User: The target is a bacterial thioredoxin-dependent peroxiredoxin: MAQVQLKPGDQAPDFETLDENNQKVRLSDFRGKKVVLYFYPKDETRGCTVQACGFRDSYPQVQEKNAVVLGVSPDDAESHKAFKANHELPFPLLVDTDHAIHDLYGTWGERKRPDSDETFMGVLRSHFVIDEDGKVVDAKYRVAPEESPELSIGAL

The starting nanobody, numbered sequentially rather than by an antibody scheme, is: QVQLQESGGGLVQPGGSLRLSCAASGFTDDNYTLGWVRQAPGEGREWVSAILVRFGLPYYADSVKGRFTIARDNVKNTLYLLMDSLKSDDTAVYYCARLKRGANPRGDEYDYWGQGTQVTVSS

Computed backbone of the complex, before any changes:
């Protein structure tokens, strides 16, 4: 219950991790650009593919607004590389296998299994729009995968 | 050792074009931002343009947007500034520089500098 919940005006937590090519990326490397930072549970699942492809299909609009998209999941770089190639995703996918970045953003939490009373800890599908100075201008937790790209771009 | 060496400056008439080059060497990866900063006689430094190299993401000052294009040749490891529609107030020494990691390109936090190349726009 008590966990990080970012809101507009907050400074987006900085982090360093690896992308799909095992190359270091920091969020602060993108100062001067707007950033859509989104979190999704797992490469190649139906919802995660819908969300990623939605960003891909709208990527000219993202670029027109001086922005980039970064996707984050607990999958490793090899999985991300395949996911990116299989769906021609034009943006980096970032590795968070120990969910440390998810913890910084409050995107690791309780979920329910379909058709069950069982719960488990996992990724809360979320997106954040971050301005050129690193400040959050929009934050959506538990967002529907088909709604996330349009809502993110509308907040750019 | 990071080294930056500019070339391509010269005298040009208003409305003309120039292409500046910055030969870059000594980098251990492609995770950096290179920029162009200019200084006119008797004035402070003015940021012009930058590129986040690994992602090919360009930045432009409002004063040059639509007239200048920044680009990089990965094979030659060379940064270019293509300057079109030059005006007399574009006259300056143009420096190629590397941004300190995490800094905004519009700031003053560049840590490696070339020697500069003179651009003069005069009729």
């Amino acid at each position: 219950m008590a966990q990080v919940q970012l809101k507009p005006g907050d400074q987006a937590p900085d982090f360093e991790t690896l992308d799909e090519n095992n190359q270091k990326v920091r969020l602060s490397d993108f100062r001067g650009k707007k950033v859509v930072l989104y979190f999704y549970p797992k490469d190649e699942t139906r919802g995660c593919t819908v969300q990623a492809c939605g960003f891909r299909d709208s990527y000219p609009q993202v670029q027109e607004k001086n922005a980039v998209v970064l996707g984050v999941s607990p999958d490793d770089a090899e999985s991300h590389k395949a996911f990116k190639a299989n769906h021609e995703l034009p943006f980096p996918l970032l590795v968070d296998t120990d969910h440390a970045i998810h913890d910084l953003y409050g995107t690791w939490g309780e979920r329910k299994r379909p058709d069950s009373d069982e719960t488990f800890m996992g990724v809360l599908r979320s997106h954040f729009v971050i301005d050129e100075d690193g400040k959050v201008v929009d934050a959506k937790y538990r967002v529907a995968p088909e709604e996330s790209p349009e809502l993110s771009i509308g907040a750019l | 050792q990071v080294q930056l060496q500019e070339s391509g400056g010269g005298l040009v008439q208003p409305g003309g074009s120039l292409r500046l080059s910055c030969a870059a060497s000594g980098f251990t990866d492609d995770n950096y931002t290179l920029g162009w900063v200019r200084q006119a006689p008797g004035e402070g430094r003015e940021w012009v343009s930058a590129i986040l190299v690994r992602f090919g993401l360009p930045y432009y000052a409002d004063s040059v947007k639509g007239r200048f294009t920044i680009a990089r040749d990965n094979v030659k490891n060379t940064l270019y500034l293509l300057m079109d529609s030059l005006k007399s107030d574009d006259t300056a020494v143009y420096y190629c520089a590397r941004l300190k990691r995490g800094a905004n390109p519009r700031g003053d936090e560049y840590d490696y500098w070339g020697q500069g190349t003179q651009v003069t726009v005069s009729s």

All structures and binding outcomes here are computational estimates, and none has been measured.

What happens on swapping the binder's asparagine 31 to histidine?

Reply: Asn31, in CDR1, hydrogen-bonds to the backbone of target Lys24. The design scores far below the start and has no reliable predicted placement. The bulkier ring may fit poorly against that backbone, but the cause is uncertain.

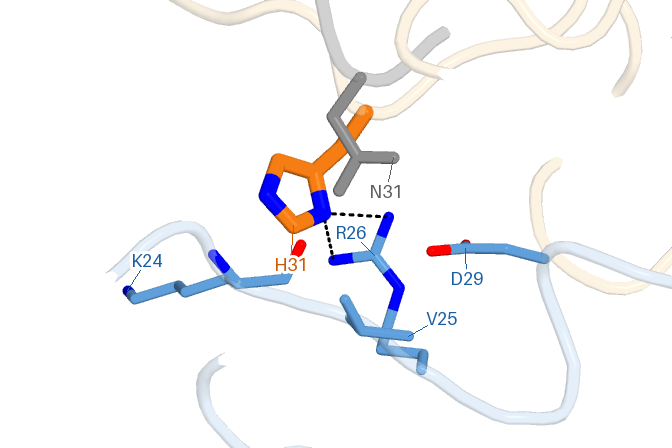
Asparagine 31 to histidine, with the old side chain gray, the new one orange, and target residues including Lys24 and Arg26 blue. Throughout, dashed lines are the polar contacts of just the one model drawn; the description keeps to bonds found in a majority of the models.

User: What about arginine 101 to proline?

Reply: Arg101, in CDR3, forms salt bridges with target Glu16 and Asp29 and lies against target Arg26 despite their like charges. Proline is strongly disfavored by the calculation. The complex becomes uncertain, plausibly because proline removes the charge pairing and constrains the loop.

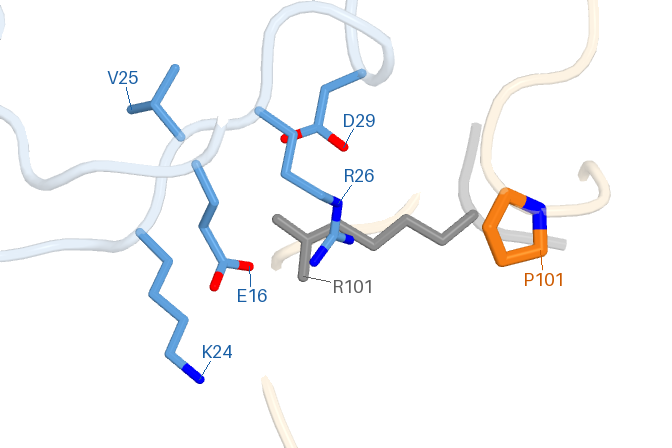
Arginine 101 to proline, beside target Glu16, Arg26 and Asp29.

User: And leucine 52 to arginine?

Reply: Leu52, in CDR2, rests against target Phe30. This design ranks far worse, with no dependable binding geometry. A charged group is probably costly to bury against that nonpolar ring.

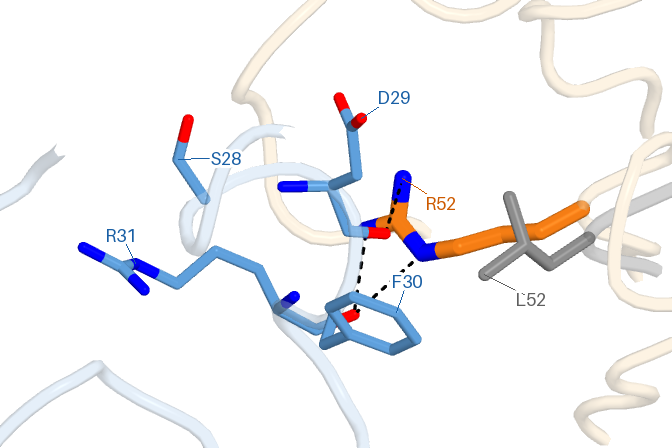
Leucine 52 to arginine, near target Asp29, Phe30 and Arg31.

User: How does arginine 101 to asparagine do together with asparagine 104 to tyrosine?

Reply: Arg101 pairs with target Glu16 and Asp29, while Asn104, also in CDR3, hydrogen-bonds to target Asp133. The design is predicted to bind much worse and cannot be placed with confidence. Asparagine lacks arginine's reach and charge, and tyrosine may be too long for the bond at 104, so either swap could be responsible.

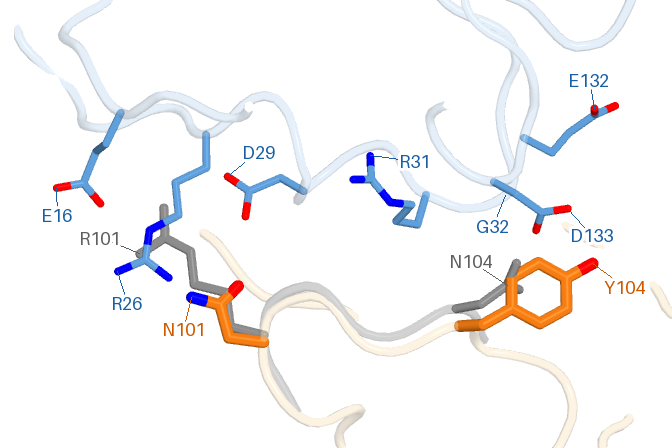
Arginine 101 to asparagine and asparagine 104 to tyrosine, laid onto the earlier pose near target Glu16, Asp29 and Asp133.

User: What does phenylalanine 55 to tyrosine do?

Reply: Phe55, in CDR2, sits against target Phe30 and Pro92. Tyrosine scores above the start, so Tyr55 is carried forward in the running best. It keeps both contacts, adds target Val25 and hydrogen-bonds to target Asp19. The hydroxyl likely supplies a polar partner while the ring preserves the packing. Binder Asn31 loses its bond to target Lys24, suggesting that bond is dispensable.

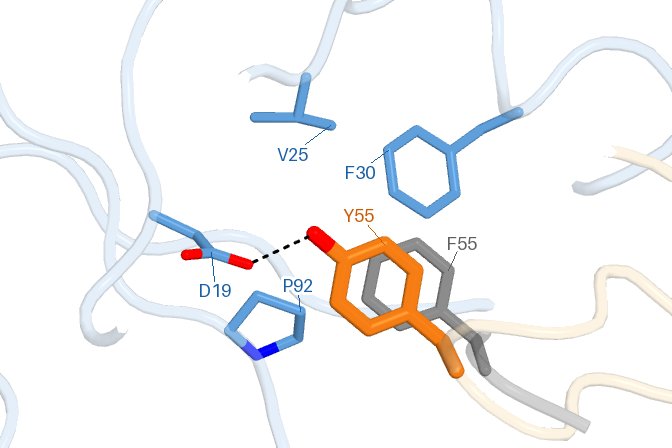
Phenylalanine 55 to tyrosine, among target Asp19, Val25, Phe30 and Pro92.

User: What comes of glycine 102 to glutamate?

Reply: Gly102, in CDR3, only grazes target Ser28 and Arg31. The swap ranks far worse than the running best, leaving the binding mode unresolved. There may be little room for a side chain, or the loop may need glycine's flexibility.

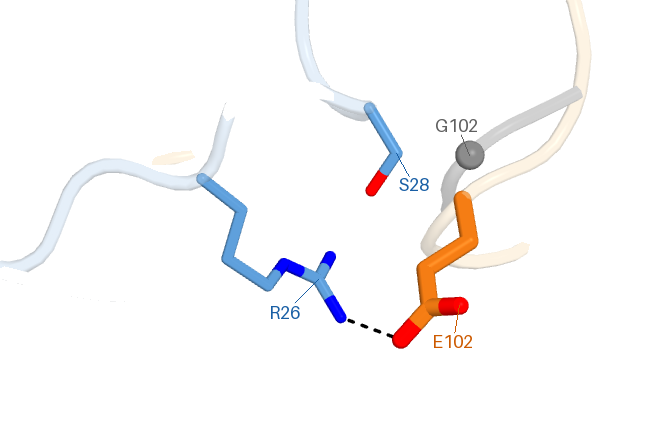
Glycine 102 to glutamate, near target Arg26 and Ser28.

User: And proline 105 to leucine?

Reply: Pro105, in CDR3, makes slight contact with target Arg31 and Gly32. The calculation heavily disfavors leucine and finds no convincing placement. Such light contacts do not explain the drop; proline's ring may instead help shape the loop.

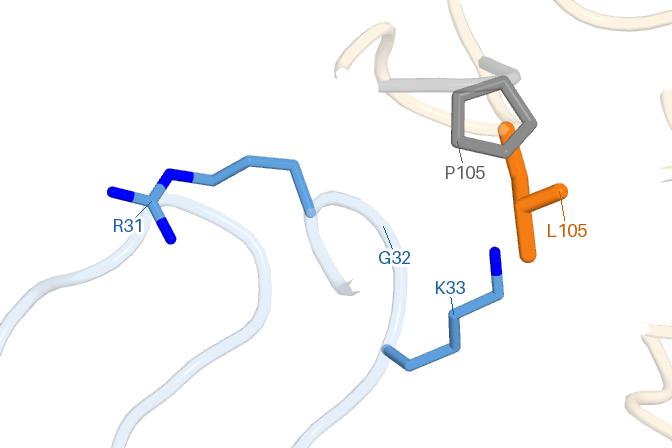
Proline 105 to leucine, beside target Arg31, Gly32 and Lys33.

User: How about tyrosine 55 to methionine plus asparagine 104 to aspartate?

Reply: Tyr55 bonds to target Asp19 and touches Val25, Phe30 and Pro92. Binder Asn104 hydrogen-bonds to the target's Asp133 and Glu132 backbone. The pair scores far below the running best, and its geometry is unreliable. Methionine gives up the ring and hydroxyl, while aspartate brings negative charge toward two acidic residues. Either could hurt.

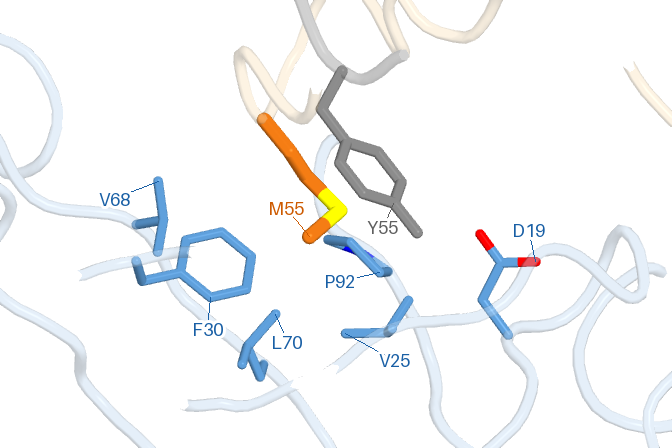
Tyrosine 55 to methionine, among target Asp19, Val25, Phe30 and Pro92.

User: What happens with arginine 101 to glycine?

Reply: In the running best, Arg101 forms a salt bridge with target Asp29 and leans on target Arg26. Glycine is predicted to bind far worse. No trustworthy complex emerges, probably because removing the side chain sacrifices both charge and packing.

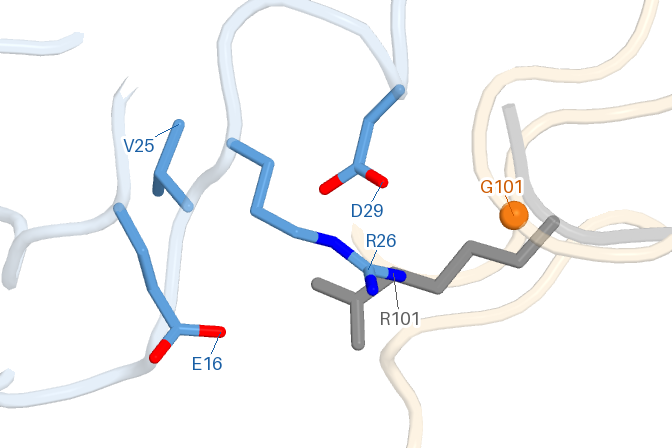
Arginine 101 to glycine, near target Glu16, Arg26 and Asp29.

User: And lysine 100 to arginine?

Reply: Lys100, in CDR3, has no consistent contact with the target. The design ranks about level with the running best, so lysine stays. Arginine finds no lasting partner either and keeps the same charge, which likely explains the indifference.

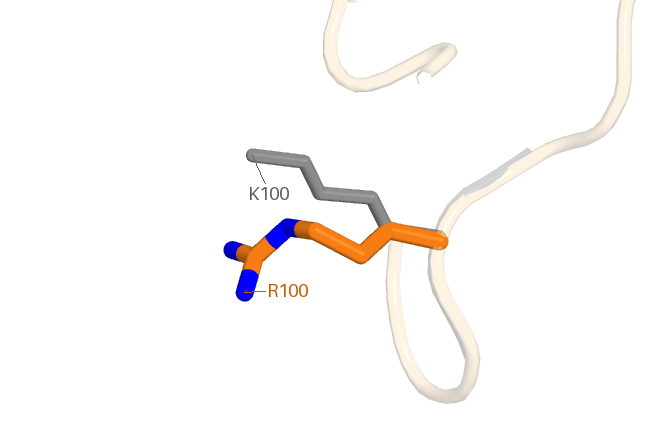
Lysine 100 to arginine, with no target residue close enough to draw.

User: What about leucine 52 to phenylalanine?

Reply: Leu52 still contacts target Phe30. This swap is favored by the calculation, and Phe52 joins Tyr55 in the running best. The ring touches target Asp29 as well as Phe30, although binder Tyr59 loses a hydrogen bond to the backbone of target Arg31. A broader nonpolar face seems to cover this patch better, without the charge that arginine brings.

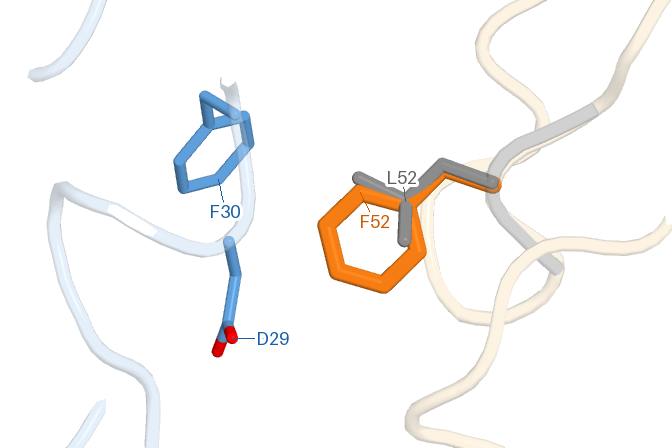
Leucine 52 to phenylalanine, beside target Asp29 and Phe30.

User: How does leucine 57 to tryptophan fare with tyrosine 59 to phenylalanine?

Reply: Both sit in CDR2, Leu57 against target Phe30 and Val68, and Tyr59 against target Gly32 and Lys33. The design ranks much worse. Trp57 adds target Pro92, Phe59 loses target Gly32, and binder Asn104 gains a bond to the backbone of target Glu132. Added contacts evidently guarantee nothing. Tryptophan's bulk or the missing hydroxyl could be the cost, but the swaps cannot be separated.

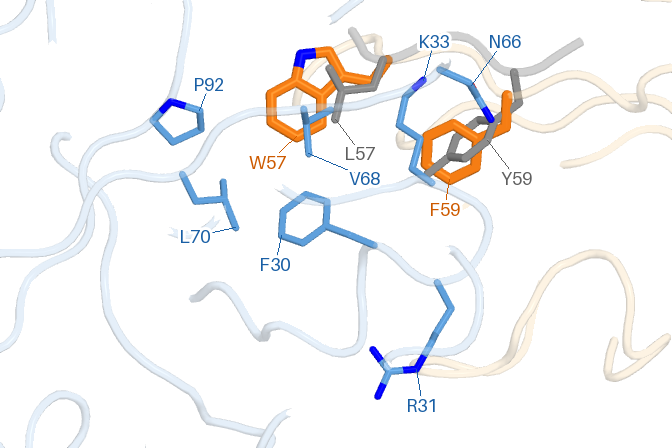
Leucine 57 to tryptophan and tyrosine 59 to phenylalanine, near target Phe30, Lys33, Val68 and Pro92.

User: And tyrosine 59 to glutamate?

Reply: Tyr59 lies across target Gly32 and Lys33. Glutamate scores far below it, with no clear docking arrangement. Although an acid might pair with that lysine, the ring's packing appears to matter more.

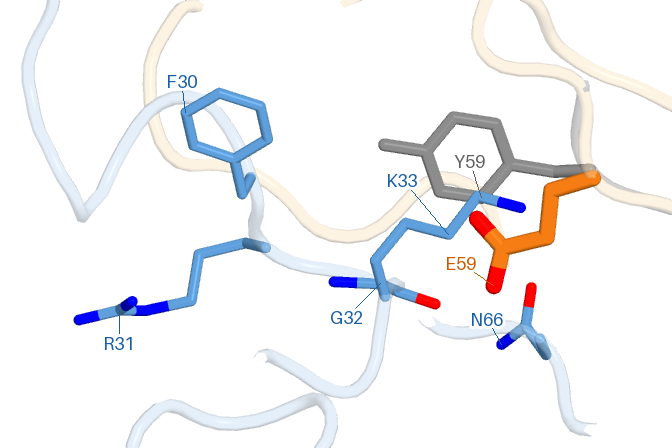
Tyrosine 59 to glutamate, laid onto the earlier pose beside target Gly32 and Lys33.

User: What of tyrosine 59 to tryptophan with asparagine 104 to tyrosine?

Reply: Tyr59 covers target Gly32 and Lys33, and binder Asn104 bonds to target Asp133. The combination is strongly disfavored by the calculation. Trp59 keeps the packing and bonds to the backbone of target Gly32, while binder Arg54 gains a bond to target Gln23. Tyr104 touches target Arg31 and Glu132 but loses the Asp133 bond. That loss or the added bulk may outweigh the gains, though neither swap is isolated.

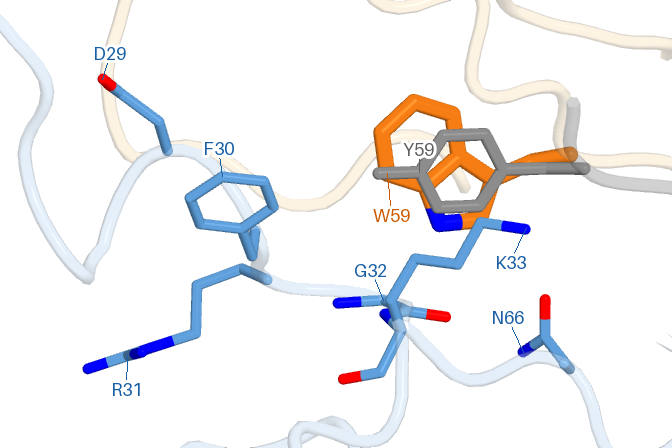
Tyrosine 59 to tryptophan, near target Arg31, Gly32 and Lys33.

User: What does arginine 101 to asparagine do alone?

Reply: Here Arg101 bridges to target Glu16 and Asp29 and rests on target Arg26. The design is predicted to bind much worse, and its placement is doubtful, even with binder Asn104 intact. Together with proline and glycine, this suggests the position needs a long, positive side chain.

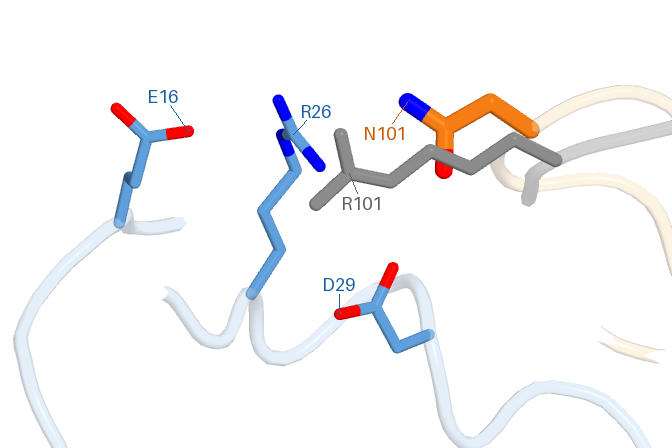
Arginine 101 to asparagine, beside target Glu16, Arg26 and Asp29.

User: How about phenylalanine 52 to leucine with tyrosine 55 to leucine?

Reply: Phe52 touches target Asp29 and Phe30, while Tyr55 bonds to target Asp19 and meets Val25, Phe30 and Pro92. The design ranks far worse and yields no credible complex. Leu52 gives a defined interface in earlier designs with a ring at 55, so losing that ring is probably the larger problem.

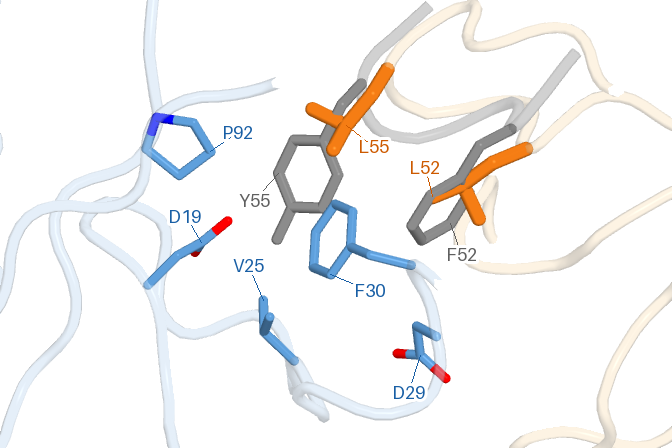
Phenylalanine 52 to leucine and tyrosine 55 to leucine, near target Asp19, Phe30 and Pro92.

User: And proline 105 to glutamine?

Reply: Pro105 just brushes target Arg31 and Gly32. Glutamine scores far below the running best, with the nanobody's position left uncertain. Polar and nonpolar replacements fare alike, which points toward a role for proline in holding the loop's shape.

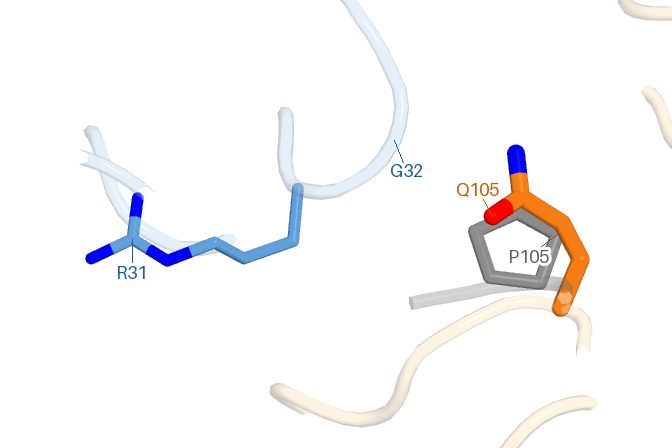
Proline 105 to glutamine, laid onto the earlier pose near target Arg31 and Gly32.

User: What happens with proline 58 to threonine plus glycine 107 to tyrosine?

Reply: Pro58, in CDR2, hydrogen-bonds through its backbone to target Lys33, and Gly107, in CDR3, has no regular target partner. The design is predicted to bind better, and both swaps enter the running best. Thr58 keeps the backbone bond, while Tyr107 lies against target Asp133 and hydrogen-bonds to it. Binder Leu57 gains contact with target Lys33, and binder Asn104 adds contact with target Arg31 and a bond to the Glu132 backbone. The tyrosine's reach is a plausible explanation, but threonine may also help by relaxing CDR2, so the credit belongs to the pair.

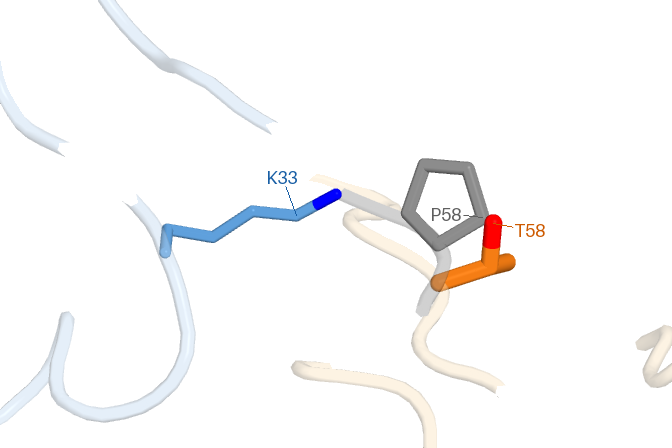
Proline 58 to threonine, beside target Lys33.

User: Which design is best overall?

Reply: The one carrying Phe52, Tyr55, Thr58 and Tyr107 ranks far better than the start and has a confidently predicted interface. Its sequence is: QVQLQESGGGLVQPGGSLRLSCAASGFTDDNYTLGWVRQAPGEGREWVSAIFVRYGLTYYADSVKGRFTIARDNVKNTLYLLMDSLKSDDTAVYYCARLKRGANPRYDEYDYWGQGTQVTVSS

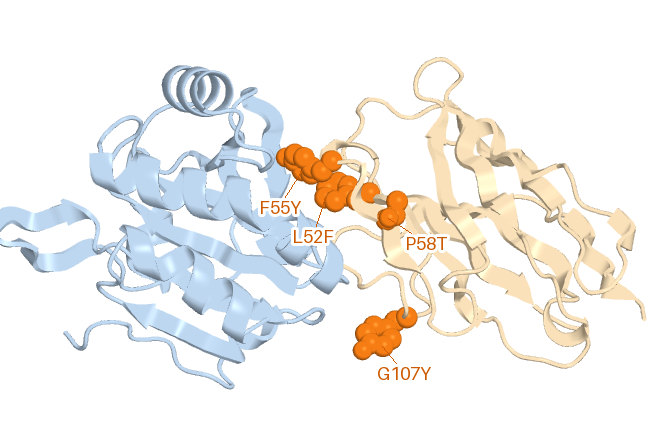
The final complex, with the target pale blue, the binder pale orange and side chains that differ from the start as orange spheres.

User: What does this target want from a binder?

Reply: The predictions favor nonpolar packing around target Phe30, supplied in CDR2 by Phe52, Leu57 and Tyr55, whose hydroxyl also reaches target Asp19. Alongside, binder Tyr59 covers target Gly32 and Lys33, the backbone at 58 bonds to that lysine, and binder Arg54 meets target Gln23 and Lys24.

In CDR3, they favor a long, positive Arg101 for target Glu16 and Asp29, and neutral hydrogen-bond donors for target Asp133, here Asn104 and Tyr107, though the evidence for those two comes only from paired swaps. Binder Gly102 and Pro105 seem worth keeping for loop shape.

They disfavor histidine at 31, arginine at 52, glutamate at 59 and shortening 101. Paired swaps also caution against losing the ring at 55, placing tryptophan at 57 or 59, and putting an acid or a bulky ring at 104.